The target is a helix-turn-helix (HTH) domain-containing protein from Cytophagales, and the sequence here may cover just one of its domains.

Target sequence: MEKYITRLAVVDKMIRRKATGSPKELSQKLQISESTVFRLMRTLKANMGLKIEWSAKHHSYVYTSDSQKFNLDRLILSSEE

The binding site is largely helical and rich in positive charge. One helical stretch presents Thr6, Val10, Lys13, Met14 and Arg17, followed by Lys18 and Ala19 in a loop. Another presents Glu25, Lys29 and Leu30, with Gln31 just beyond. His58 and His59 also contribute.

The binder is an antibody Fv, starting from: VH: QVQLVQSGAEVKKPGASVKVSCKASGYTITSYFIHWVRQAPGQGLEWIGEFYPSNGNKNYNEKFKSKATMTVDTSTNTAYMELSSLRSEDTAVYYCASGGLGLRLLAMAYWGQGTLVTVSS VL: DIQMTQSPSSLSASVGDRVTITCSASSSVDSVYWYQQKPGKAPKLLIYDTSNLESGVPSRFSGSGSGTDYTFTISSLQPEDIATYYCQQDLDTPYTFGQGTKVEIK

In silico complex, binder last:
């Protein structure tokens, strides 16, 4: 759980810096499986409501809106349910 | 083991340019953020910028955007920073730094030894 | 720009003392890093993501905090801990360091 939350924060910063690479590349950087990368991405998109799209220009996932921001409180409330 | 080895000290006159190198070993430089940080004598640390060689993305501290130019030569696994139009207030030790893998990916986990650049009239 | 303000700027303490350094951000950040720098040496990462110790860092070092207020603690000061300590944020560019805290033995 603690590793998962820390990984979410790192992925958020990688997206803001436009440096995630593909899911495979991100899994290699983070030393986790691709399935864990997809789970982290789903948590950001679905549970935390973040707008994320692939950018071919940056070879990265990017945020497409600043209306929602990374906030661990949403994850904490979600895990209590 | 990751090592960052920087080029040696430089003495320059005002108006000149200098190019500092940062050679990486123990990993491939393209997989990590490379940061440049300076420290004027007796002063604190000041972030100059970051370069992500994998996709060419660069972010500069606006204070240094017209002063510093970051590049990477992937064939020699070496990062460079060029400082232009040097002034006496640019006298400082210049460090390169990079992240690690996993949870340390964004940290400045590895540091070069620093390069003293002295600008004297 | 997010400014990081450390307190105190310098301190002098005895071997065995508990030392506390604070780092205050001008706006909320998600985490901070702590670095140790000895004279003539490059900075060394001690703590990442607010509270995680870098490999090989003694357990007497710790970090905590959230939002705008972060704390770095040496539970029992040792002679080899004489250094300047810096906090750093990486939420928004420019990534900024605190002005540093010089720790001396006295």
């Amino acid at each position: 759980m603690e590793k998962y939350i820390t990984r979410l924060a790192v992925v958020d910063k990688m997206i803001r810096r436009k440096a995630t690479g593909s899911p495979k590349e991100l899994s290699q950087k983070l030393q986790i499986s691709e399935s864990t990368v997809f789970r982290l991405m789903r948590t950001l998109k679905a549970n935390m409501g973040l707008k994320i799209e692939w950018s071919a220009k940056h070879h990265s996932y990017v945020y497409t809106s600043d209306s929602q921001k990374f906030n661990l409180d949403r994850l904490i409330l979600s895990s209590e349910e | 083991q990751v090592q960052l080895v920087q080029s040696g000290a430089e003495v320059k006159k005002p108006g000149a340019s200098v190019k500092v190198s940062c050679k990486a070993s123990g990993y491939t430089i393209t997989s990590y953020f490379i940061h440049w940080v300076r420290q004027a004598p007796g002063q604190g640390l000041e972030w100059i910028g970051e370069f992500y060689p994998s996709n060419g993305n660069k972010n500069y501290n606006e204070k240094f955007k017209s002063k510093a130019t970051m590049t990477v030569d992937t064939s020699t696994n070496t990062a460079y920073m060029e400082l232009s139009s040097l002034r006496s207030e640019d006298t400082a030790v210049y460090y390169c730094a990079s992240g690690g893998l996993g949870l340390r990916l964004l940290a400045m986990a590895y540091w070069g030894q620093g390069t003293l650049v002295t600008v004297s009239s | 720009d997010i400014q990081m303000t450390q307190s105190p700027s310098s301190l002098s303490a005895s071997v065995g003392d508990r030392v506390t350094i604070t780092c205050s951000a001008s706006s909320s950040v998600d985490s901070v890093y702590w670095y140790q720098q000895k004279p003539g040496k490059a900075p060394k990462l001690l703590i990442y993501d607010t509270s995680n110790l870098e490999s090989g860092v003694p357990s007497r070092f710790s970090g905590s905090g959230s939002g705008t207020d972060y704390t770095f603690t040496i539970s029992s000061l040792q002679p080899e801990d004489i250094a300047t300590y810096y906090c750093q944020q990486d939420l928004d560019t420019p990534y900024t360091f605190g002005q540093g805290t010089k720790v001396e033995i006295k």

Heavy-chain residues carry the prefix H:, light-chain residues carry L:, and target residues have none. Numbering runs sequentially along each chain. Each step is compared with the parent sequence, the best design up to that point. All structures and changes in binding are computational predictions, unconfirmed by measurement.

## Step 1: CDR-H1 and CDR-H2

The H:Phe33Leu and H:Asn57Val variant is predicted to perform better against the target than the parent sequence. The ring of H:Phe33 rests on Met14, Arg17 and Ala19, whereas the smaller leucine only grazes Arg17. Valine cannot make the H:Asn57 hydrogen bond to the Lys18 backbone, and H:Asn55 loses its bond there too.

H:Tyr52 leaves Lys29 to hydrogen-bond with Arg17, while H:Ser54 picks up Lys29. This rearrangement may help, since the reduced contacts at the mutated positions do not explain the gain. Both mutations are carried forward.

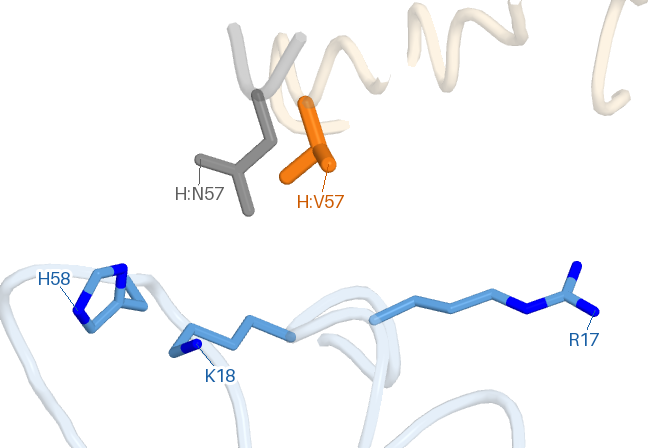
H:Asn57Val near target Arg17, Lys18 and His58, with the old side chain in gray, the new one in orange and target residues in blue. Here and below, any dashes link polar atoms that lie close in one sampled model; the text follows the consensus of the predictions, so the two can differ.

## Step 2: CDR-H3

When H:Leu101Ser and H:Leu103Phe are introduced, the modelled complex is weaker. H:Leu101 lies against Lys29 and Gln31, but the short serine keeps only Gln31. Phenylalanine adds Arg7 to the Lys3 and Thr6 contacts of H:Leu103, and L:Asp49 loses its hydrogen bond to Thr6. The ring's extra reach apparently fails to offset the losses, and the parent sequence stays.

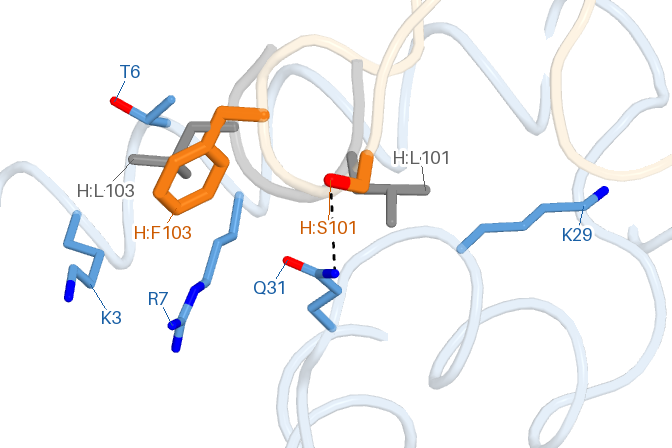
H:Leu103Phe and H:Leu101Ser with target Lys3, Thr6, Arg7, Lys29 and Gln31.

## Step 3: CDR-H3

H:Leu103Phe with H:Leu106Phe is expected to leave the antibody far less able to bind. In the parent sequence these leucines line one helix, H:Leu103 at Lys3 and Thr6, and H:Leu106 among Val10, Lys13, Met14 and Arg17. The variant cannot be placed reliably on the target, so its contacts are unknown. Bulky, rigid rings may fit this surface less well than leucines, and neither is kept.

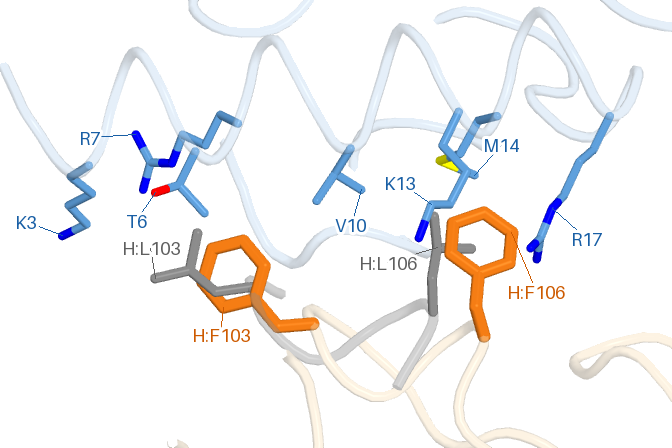
H:Leu106Phe and H:Leu103Phe with target Lys3, Thr6, Arg7, Val10, Lys13, Met14 and Arg17.

## Step 4: CDR-H3 and CDR-L3

As a result of H:Leu103Phe and L:Leu91Tyr, predicted affinity decreases. The phenylalanine again reaches Arg7 as well as Lys3 and Thr6. Tyrosine preserves the packing of L:Leu91 on Arg16 and adds a backbone hydrogen bond to it. These added contacts do not account for the decline. H:Leu103Phe is common to steps 2 to 4, which makes it suspect, although it never appears alone. The parent sequence is retained.

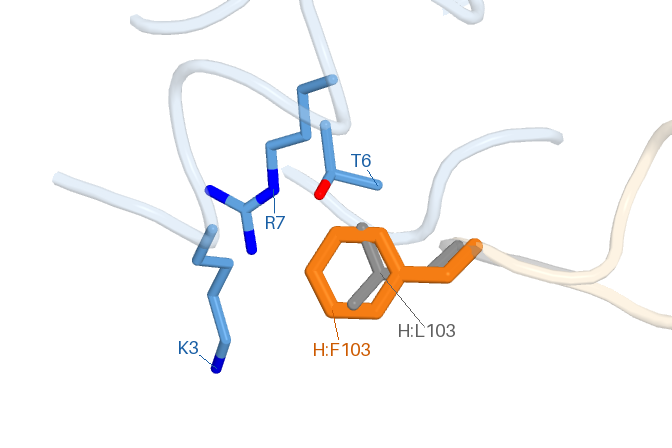
H:Leu103Phe beside target Lys3, Thr6 and Arg7.

## Step 5: CDR-H3

For the H:Leu105Glu and H:Leu106Asn variant, the computed interface binds far worse. The parent leucines both cover Val10 and Met14, with H:Leu105 also touching Lys29 and H:Leu106 touching Lys13 and Arg17. No dependable binding pose emerges for the variant. Glutamate might seem suited to a basic site, but burying polar groups against valine and methionine probably costs more than any charge attraction repays. The leucines stay.

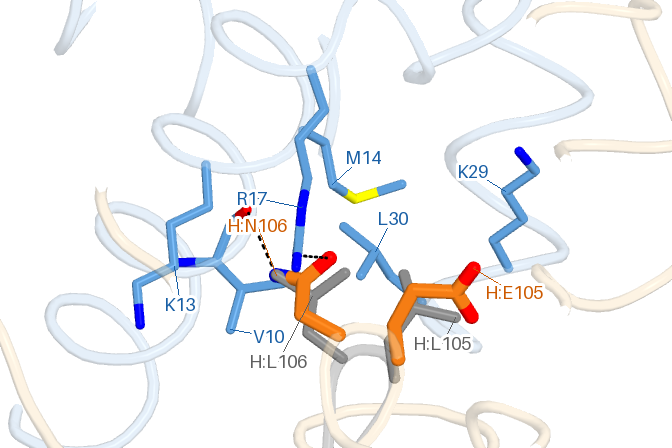
H:Leu106Asn and H:Leu105Glu with target Val10, Lys13, Met14, Arg17, Lys29 and Leu30.

## Step 6: CDR-H2

Compared with the parent sequence, H:Ser54Lys plus H:Asn55Arg is predicted to be about equivalent. The H:Ser54 hydrogen bond to Lys29 disappears, and lysine only brushes Glu25 and Gln28. Arginine replaces the loosely engaged H:Asn55, forming a salt bridge with Glu25 and both packing and hydrogen-bonding with His59. Gains and losses may cancel, and the pair is not adopted.

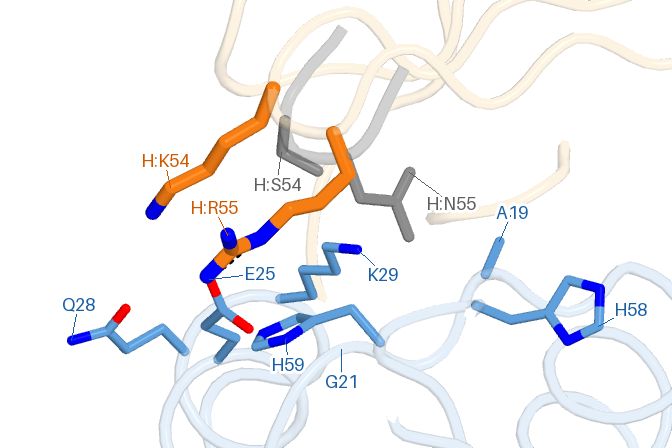
H:Asn55Arg and H:Ser54Lys with target Ala19, Gly21, Glu25, Gln28, Lys29, His58 and His59.

## Step 7: CDR-H3 and CDR-L1

The H:Gly102Tyr and L:Tyr33Lys variant performs far worse than the parent sequence in the prediction. H:Gly102 makes a main-chain hydrogen bond with the backbone of Lys29. Tyrosine gives this up for packing on Leu30 and Gln31 and a hydrogen bond to Gln31, while H:Leu101 comes off Gln31 and L:Asp49 no longer packs on Thr6.

L:Tyr33 only skims Lys13, but lysine here puts a positive charge beside it. Repulsion and a disturbed CDR-H3 could both contribute, and the variant is dropped.

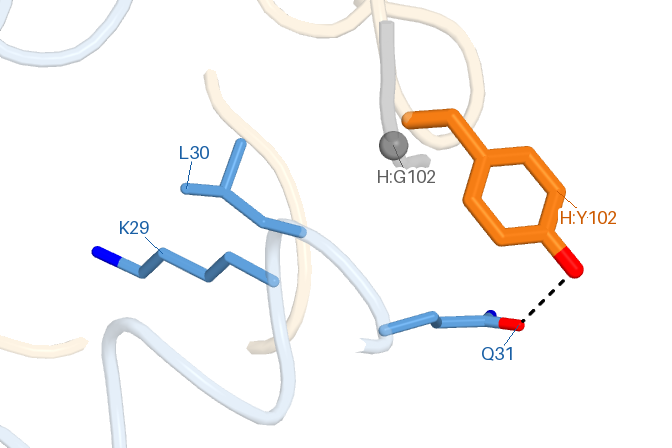
H:Gly102Tyr beside target Lys29, Leu30 and Gln31.

## Step 8: CDR-H1 and CDR-H2

With H:Ser31Asp and H:Ser54Val introduced, the complex is predicted to be tighter. H:Ser31 has no stable contact, while aspartate brings a negative charge into light contact with Lys29. Valine trades the H:Ser54 hydrogen bond for packing on Glu25 and Lys29, whose side chains offer nonpolar stems.

H:Asn55 now hydrogen-bonds to the Lys18 and His58 backbones, and H:Tyr52 packs on Arg17 as H:Leu106 moves off it. CDR-H2 appears better seated, though neither mutation can be credited alone. Both enter the parent sequence.

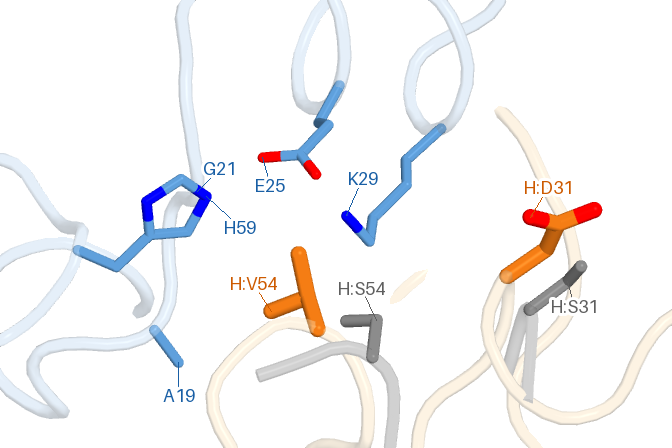
H:Ser54Val and H:Ser31Asp with target Ala19, Gly21, Glu25, Lys29 and His59.

## Step 9: CDR-H3

On the updated parent sequence, H:Leu103Phe with H:Leu106Phe is thought to leave the antibody much less able to bind. The leucines being replaced touch Lys3 and Thr6, and Val10, Lys13 and Met14, respectively. As in step 3, the variant's position on the target is too uncertain to interpret. The new residues in CDR-H1 and CDR-H2 do not rescue this pair, which is again discarded.

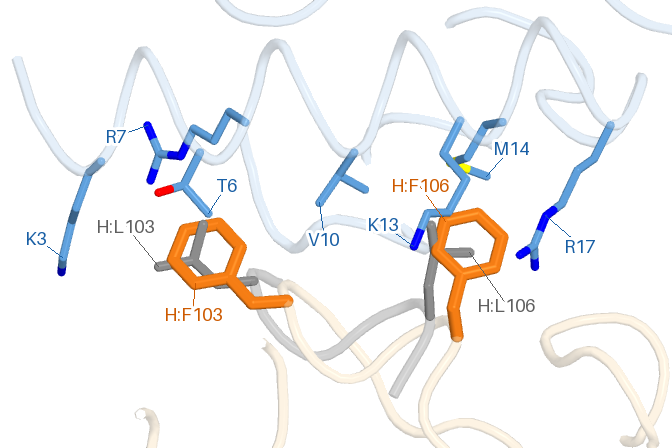
H:Leu106Phe and H:Leu103Phe along target Lys3, Thr6, Arg7, Val10, Lys13, Met14 and Arg17.

## Step 10: CDR-H2 and CDR-H3

Following H:Val57Asn and H:Leu106Phe, computed affinity falls sharply. Asparagine restores the original hydrogen bond to the Lys18 backbone, which valine merely approaches. Phenylalanine keeps the leucine's Val10, Lys13 and Met14 contacts and adds Arg17.

Around it, H:Leu103 gains Arg7 and L:Tyr33 hydrogen-bonds to Lys13, but the L:Asp30 salt bridge to Lys13, the L:Asp49 bond to Thr6 and the H:Leu105 contact with Leu30 all disappear. The larger ring may displace its neighbors, although the reversion could share the blame. The parent sequence stands.

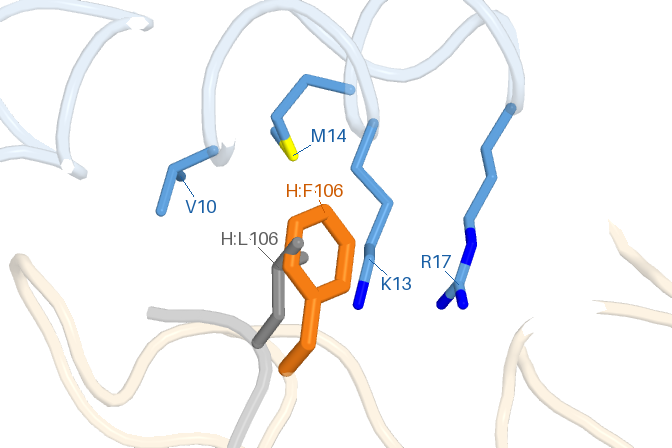
H:Leu106Phe among target Val10, Lys13, Met14 and Arg17.

## Step 11: CDR-H2 and CDR-H3

For H:Asn59Phe with H:Gly102Pro, the interface is predicted to bind far worse. H:Asn59 sits at the fringe of Arg17, while H:Gly102 bonds to the Lys29 backbone. The variant yields no trustworthy pose. Proline lacks an amide hydrogen and restricts the main chain, so it could plausibly upset that bond or the loop's shape. The phenylalanine's share is unknown, and neither mutation is retained.

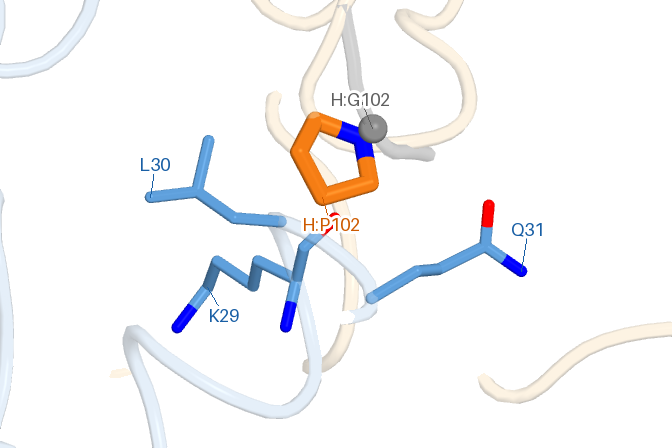
H:Gly102Pro near target Lys29, Leu30 and Gln31, with the variant laid onto the parent's pose.

## Step 12: CDR-H3

The pair H:Leu105Tyr and H:Leu106Gln is computed to be far worse than the parent sequence. Tyrosine keeps Met14 and Lys29 but loses Val10 and Leu30. Glutamine keeps Lys13 but loses Val10 and Met14.

Arg17 also loses its salt bridges to H:Glu50 and L:Asp90 and its hydrogen bond to H:Tyr52, gaining only a backbone bond with L:Leu91. This suggests that the hydrophobic fit of CDR-H3 helps position the polar network around Arg17. Both leucines remain.

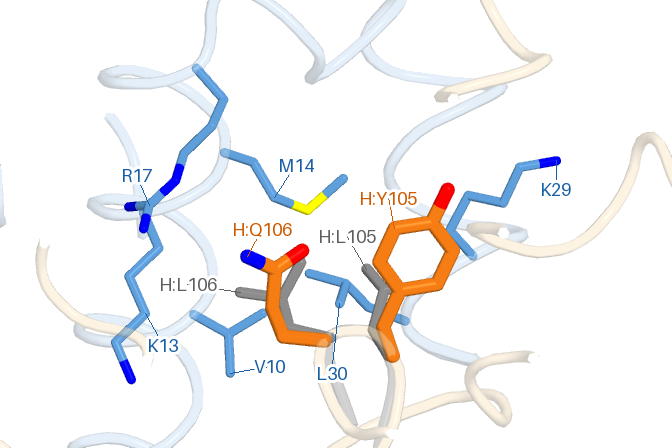
H:Leu105Tyr and H:Leu106Gln with target Val10, Lys13, Met14, Arg17, Lys29 and Leu30.

## Step 13: CDR-H2 and CDR-L3

Against the target, the H:Val54Lys and L:Asp90Tyr variant is expected to perform far worse than the parent sequence. Lysine exchanges valine's packing on Glu25 and Lys29 for a salt bridge to Glu25 and contact with His59. L:Asp90 forms salt bridges with Lys13 and Arg17, whereas the neutral tyrosine simply lies against Arg17. H:Tyr52 also shifts from Arg17 to Lys29.

Lysine at H:54 is tolerated in step 6, albeit in different surroundings, so losing the aspartate is the likelier cause. The variant is set aside.

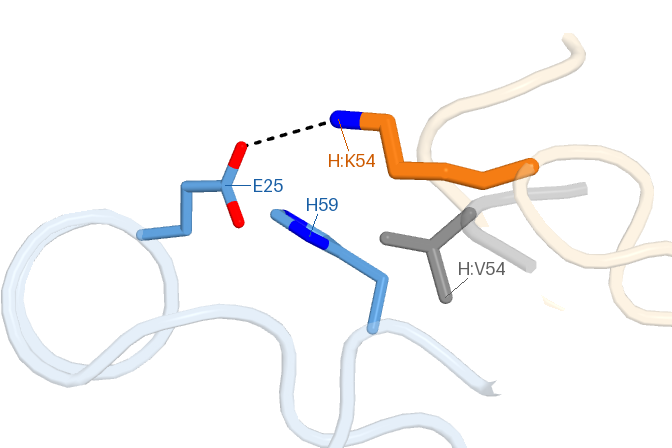
H:Val54Lys near target Glu25 and His59, with the parent laid onto the variant's pose.

## Step 14: CDR-H3 and CDR-L2

When H:Leu105Val and L:Asp49Thr are introduced, the modelled complex is tighter. Valine keeps the leucine's contacts with Met14 and Lys29 while releasing Val10 and Leu30. Threonine packs on Thr6 in place of the aspartate's hydrogen bond.

Nearby, H:Leu103 gains Arg7, H:Leu106 regains Arg17 and L:Asp30 packs on Lys13. A smaller hydrophobic residue at H:105 and an uncharged one at L:49 may together let the loops settle against the helix. Both mutations are carried forward.

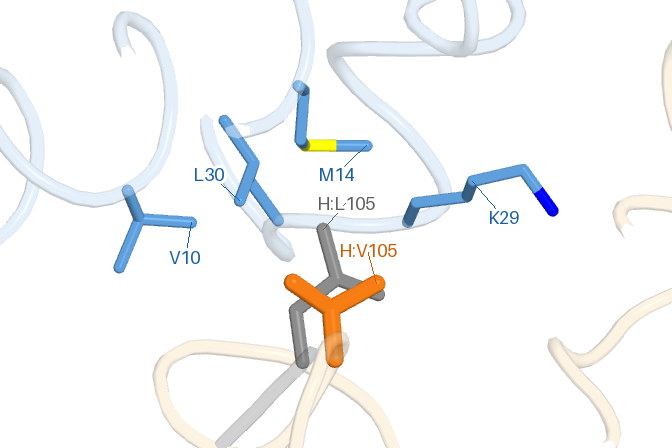
H:Leu105Val with target Val10, Met14, Lys29 and Leu30.

## Step 15: CDR-H2 and CDR-H3

H:Val54Thr with H:Gly102Trp is predicted to leave the antibody far less able to bind. Threonine resembles valine in shape but is more polar, and has only faint contact with Glu25 and Lys29. Tryptophan retains glycine's backbone bond to Lys29 and adds packing on Gln31, while H:Leu106 loses Val10.

These modest changes do not fully explain so large a drop. Alongside steps 7 and 11, the result suggests that H:102 needs glycine's small size or flexibility, beyond the hydrogen bond itself. The parent sequence is unchanged.

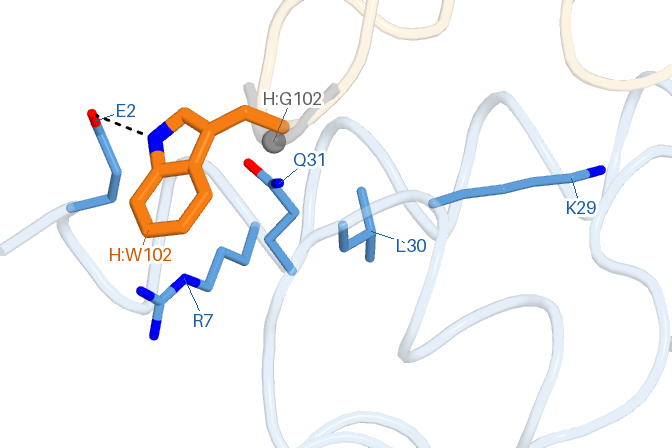
H:Gly102Trp with target Glu2, Arg7, Lys29, Leu30 and Gln31.

## Step 16: CDR-H2 and CDR-L3

As a result of H:Tyr52Asp and L:Asp90Ile, predicted affinity decreases greatly. Aspartate at H:52 forms a salt bridge with Lys29 but abandons the tyrosine's hydrogen bond to Arg17 and its packing on Arg17 and Ala19. Isoleucine keeps the packing on Lys13 and the backbone bond to Arg17, but cannot pair with their charges.

Packing by H:Val54 on Glu25, H:Val105 on Lys29 and L:Asp30 on Lys13 is also lost. Both mutations strip partners from Arg17, which probably outweighs the new salt bridge, and neither is kept.

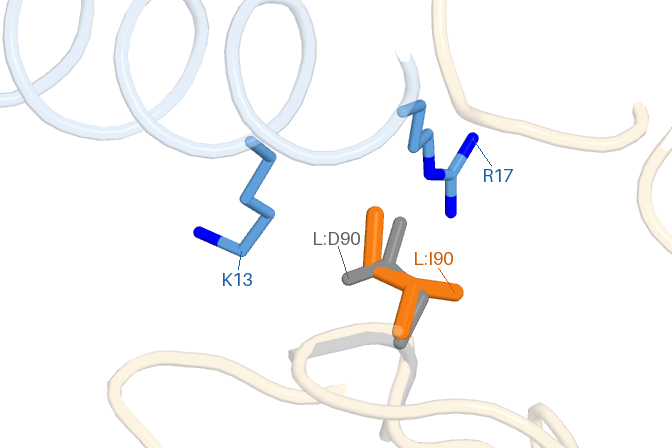
L:Asp90Ile beside target Lys13 and Arg17.

## Resulting design

The best design overall comes from step 14 and carries H:Ser31Asp, H:Phe33Leu, H:Ser54Val, H:Asn57Val, H:Leu105Val and L:Asp49Thr. It is predicted to bind far better than the starting antibody, and its interface is modelled with confidence.

Final sequence: VH: QVQLVQSGAEVKKPGASVKVSCKASGYTITDYLIHWVRQAPGQGLEWIGEFYPVNGVKNYNEKFKSKATMTVDTSTNTAYMELSSLRSEDTAVYYCASGGLGLRVLAMAYWGQGTLVTVSS VL: DIQMTQSPSSLSASVGDRVTITCSASSSVDSVYWYQQKPGKAPKLLIYTTSNLESGVPSRFSGSGSGTDYTFTISSLQPEDIATYYCQQDLDTPYTFGQGTKVEIK

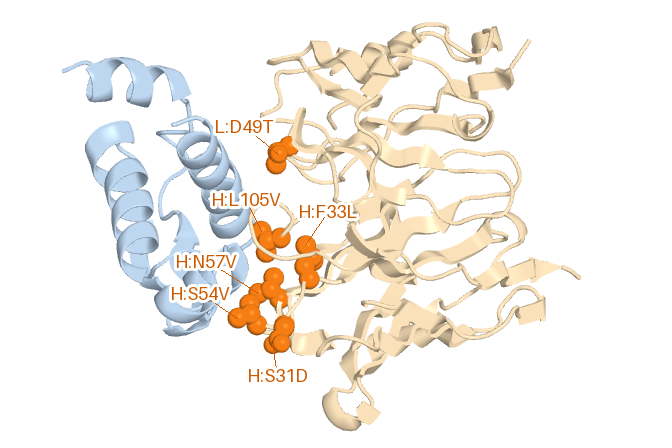
The whole final complex, with the target in pale blue, the binder in pale orange and side chains that differ from the start as orange spheres.

## What the predictions favor

Because every mutation is tested in a pair, preferences at single positions are inferences. The predictions favor acidic and hydrogen-bonding partners for Lys13 and Arg17. L:Asp90 pairs with both, L:Asp30 with Lys13 and H:Glu50 with Arg17, while H:Tyr52 and L:Tyr95 pack and hydrogen-bond on Arg17.

The helical surface from Thr6 to Met14 appears to suit moderate aliphatic side chains: leucine at H:103 and H:106 and valine at H:105, with L:Thr49 against Thr6. Around Lys29, the favored arrangement combines the H:Gly102 backbone bond, packing by H:Leu101 and H:Val54, and a backbone bond from H:Asp31. H:Asn55 secures the Lys18 and His58 backbones.

The predictions disfavor aromatic residues at H:103 and H:106, polar replacements at H:105 and H:106, replacing H:Gly102, removing the charge of L:Asp90, and placing a positive charge beside Lys13. Added contacts often accompany weaker predicted binding here, so a new one is best judged by whether the surrounding interface stays intact.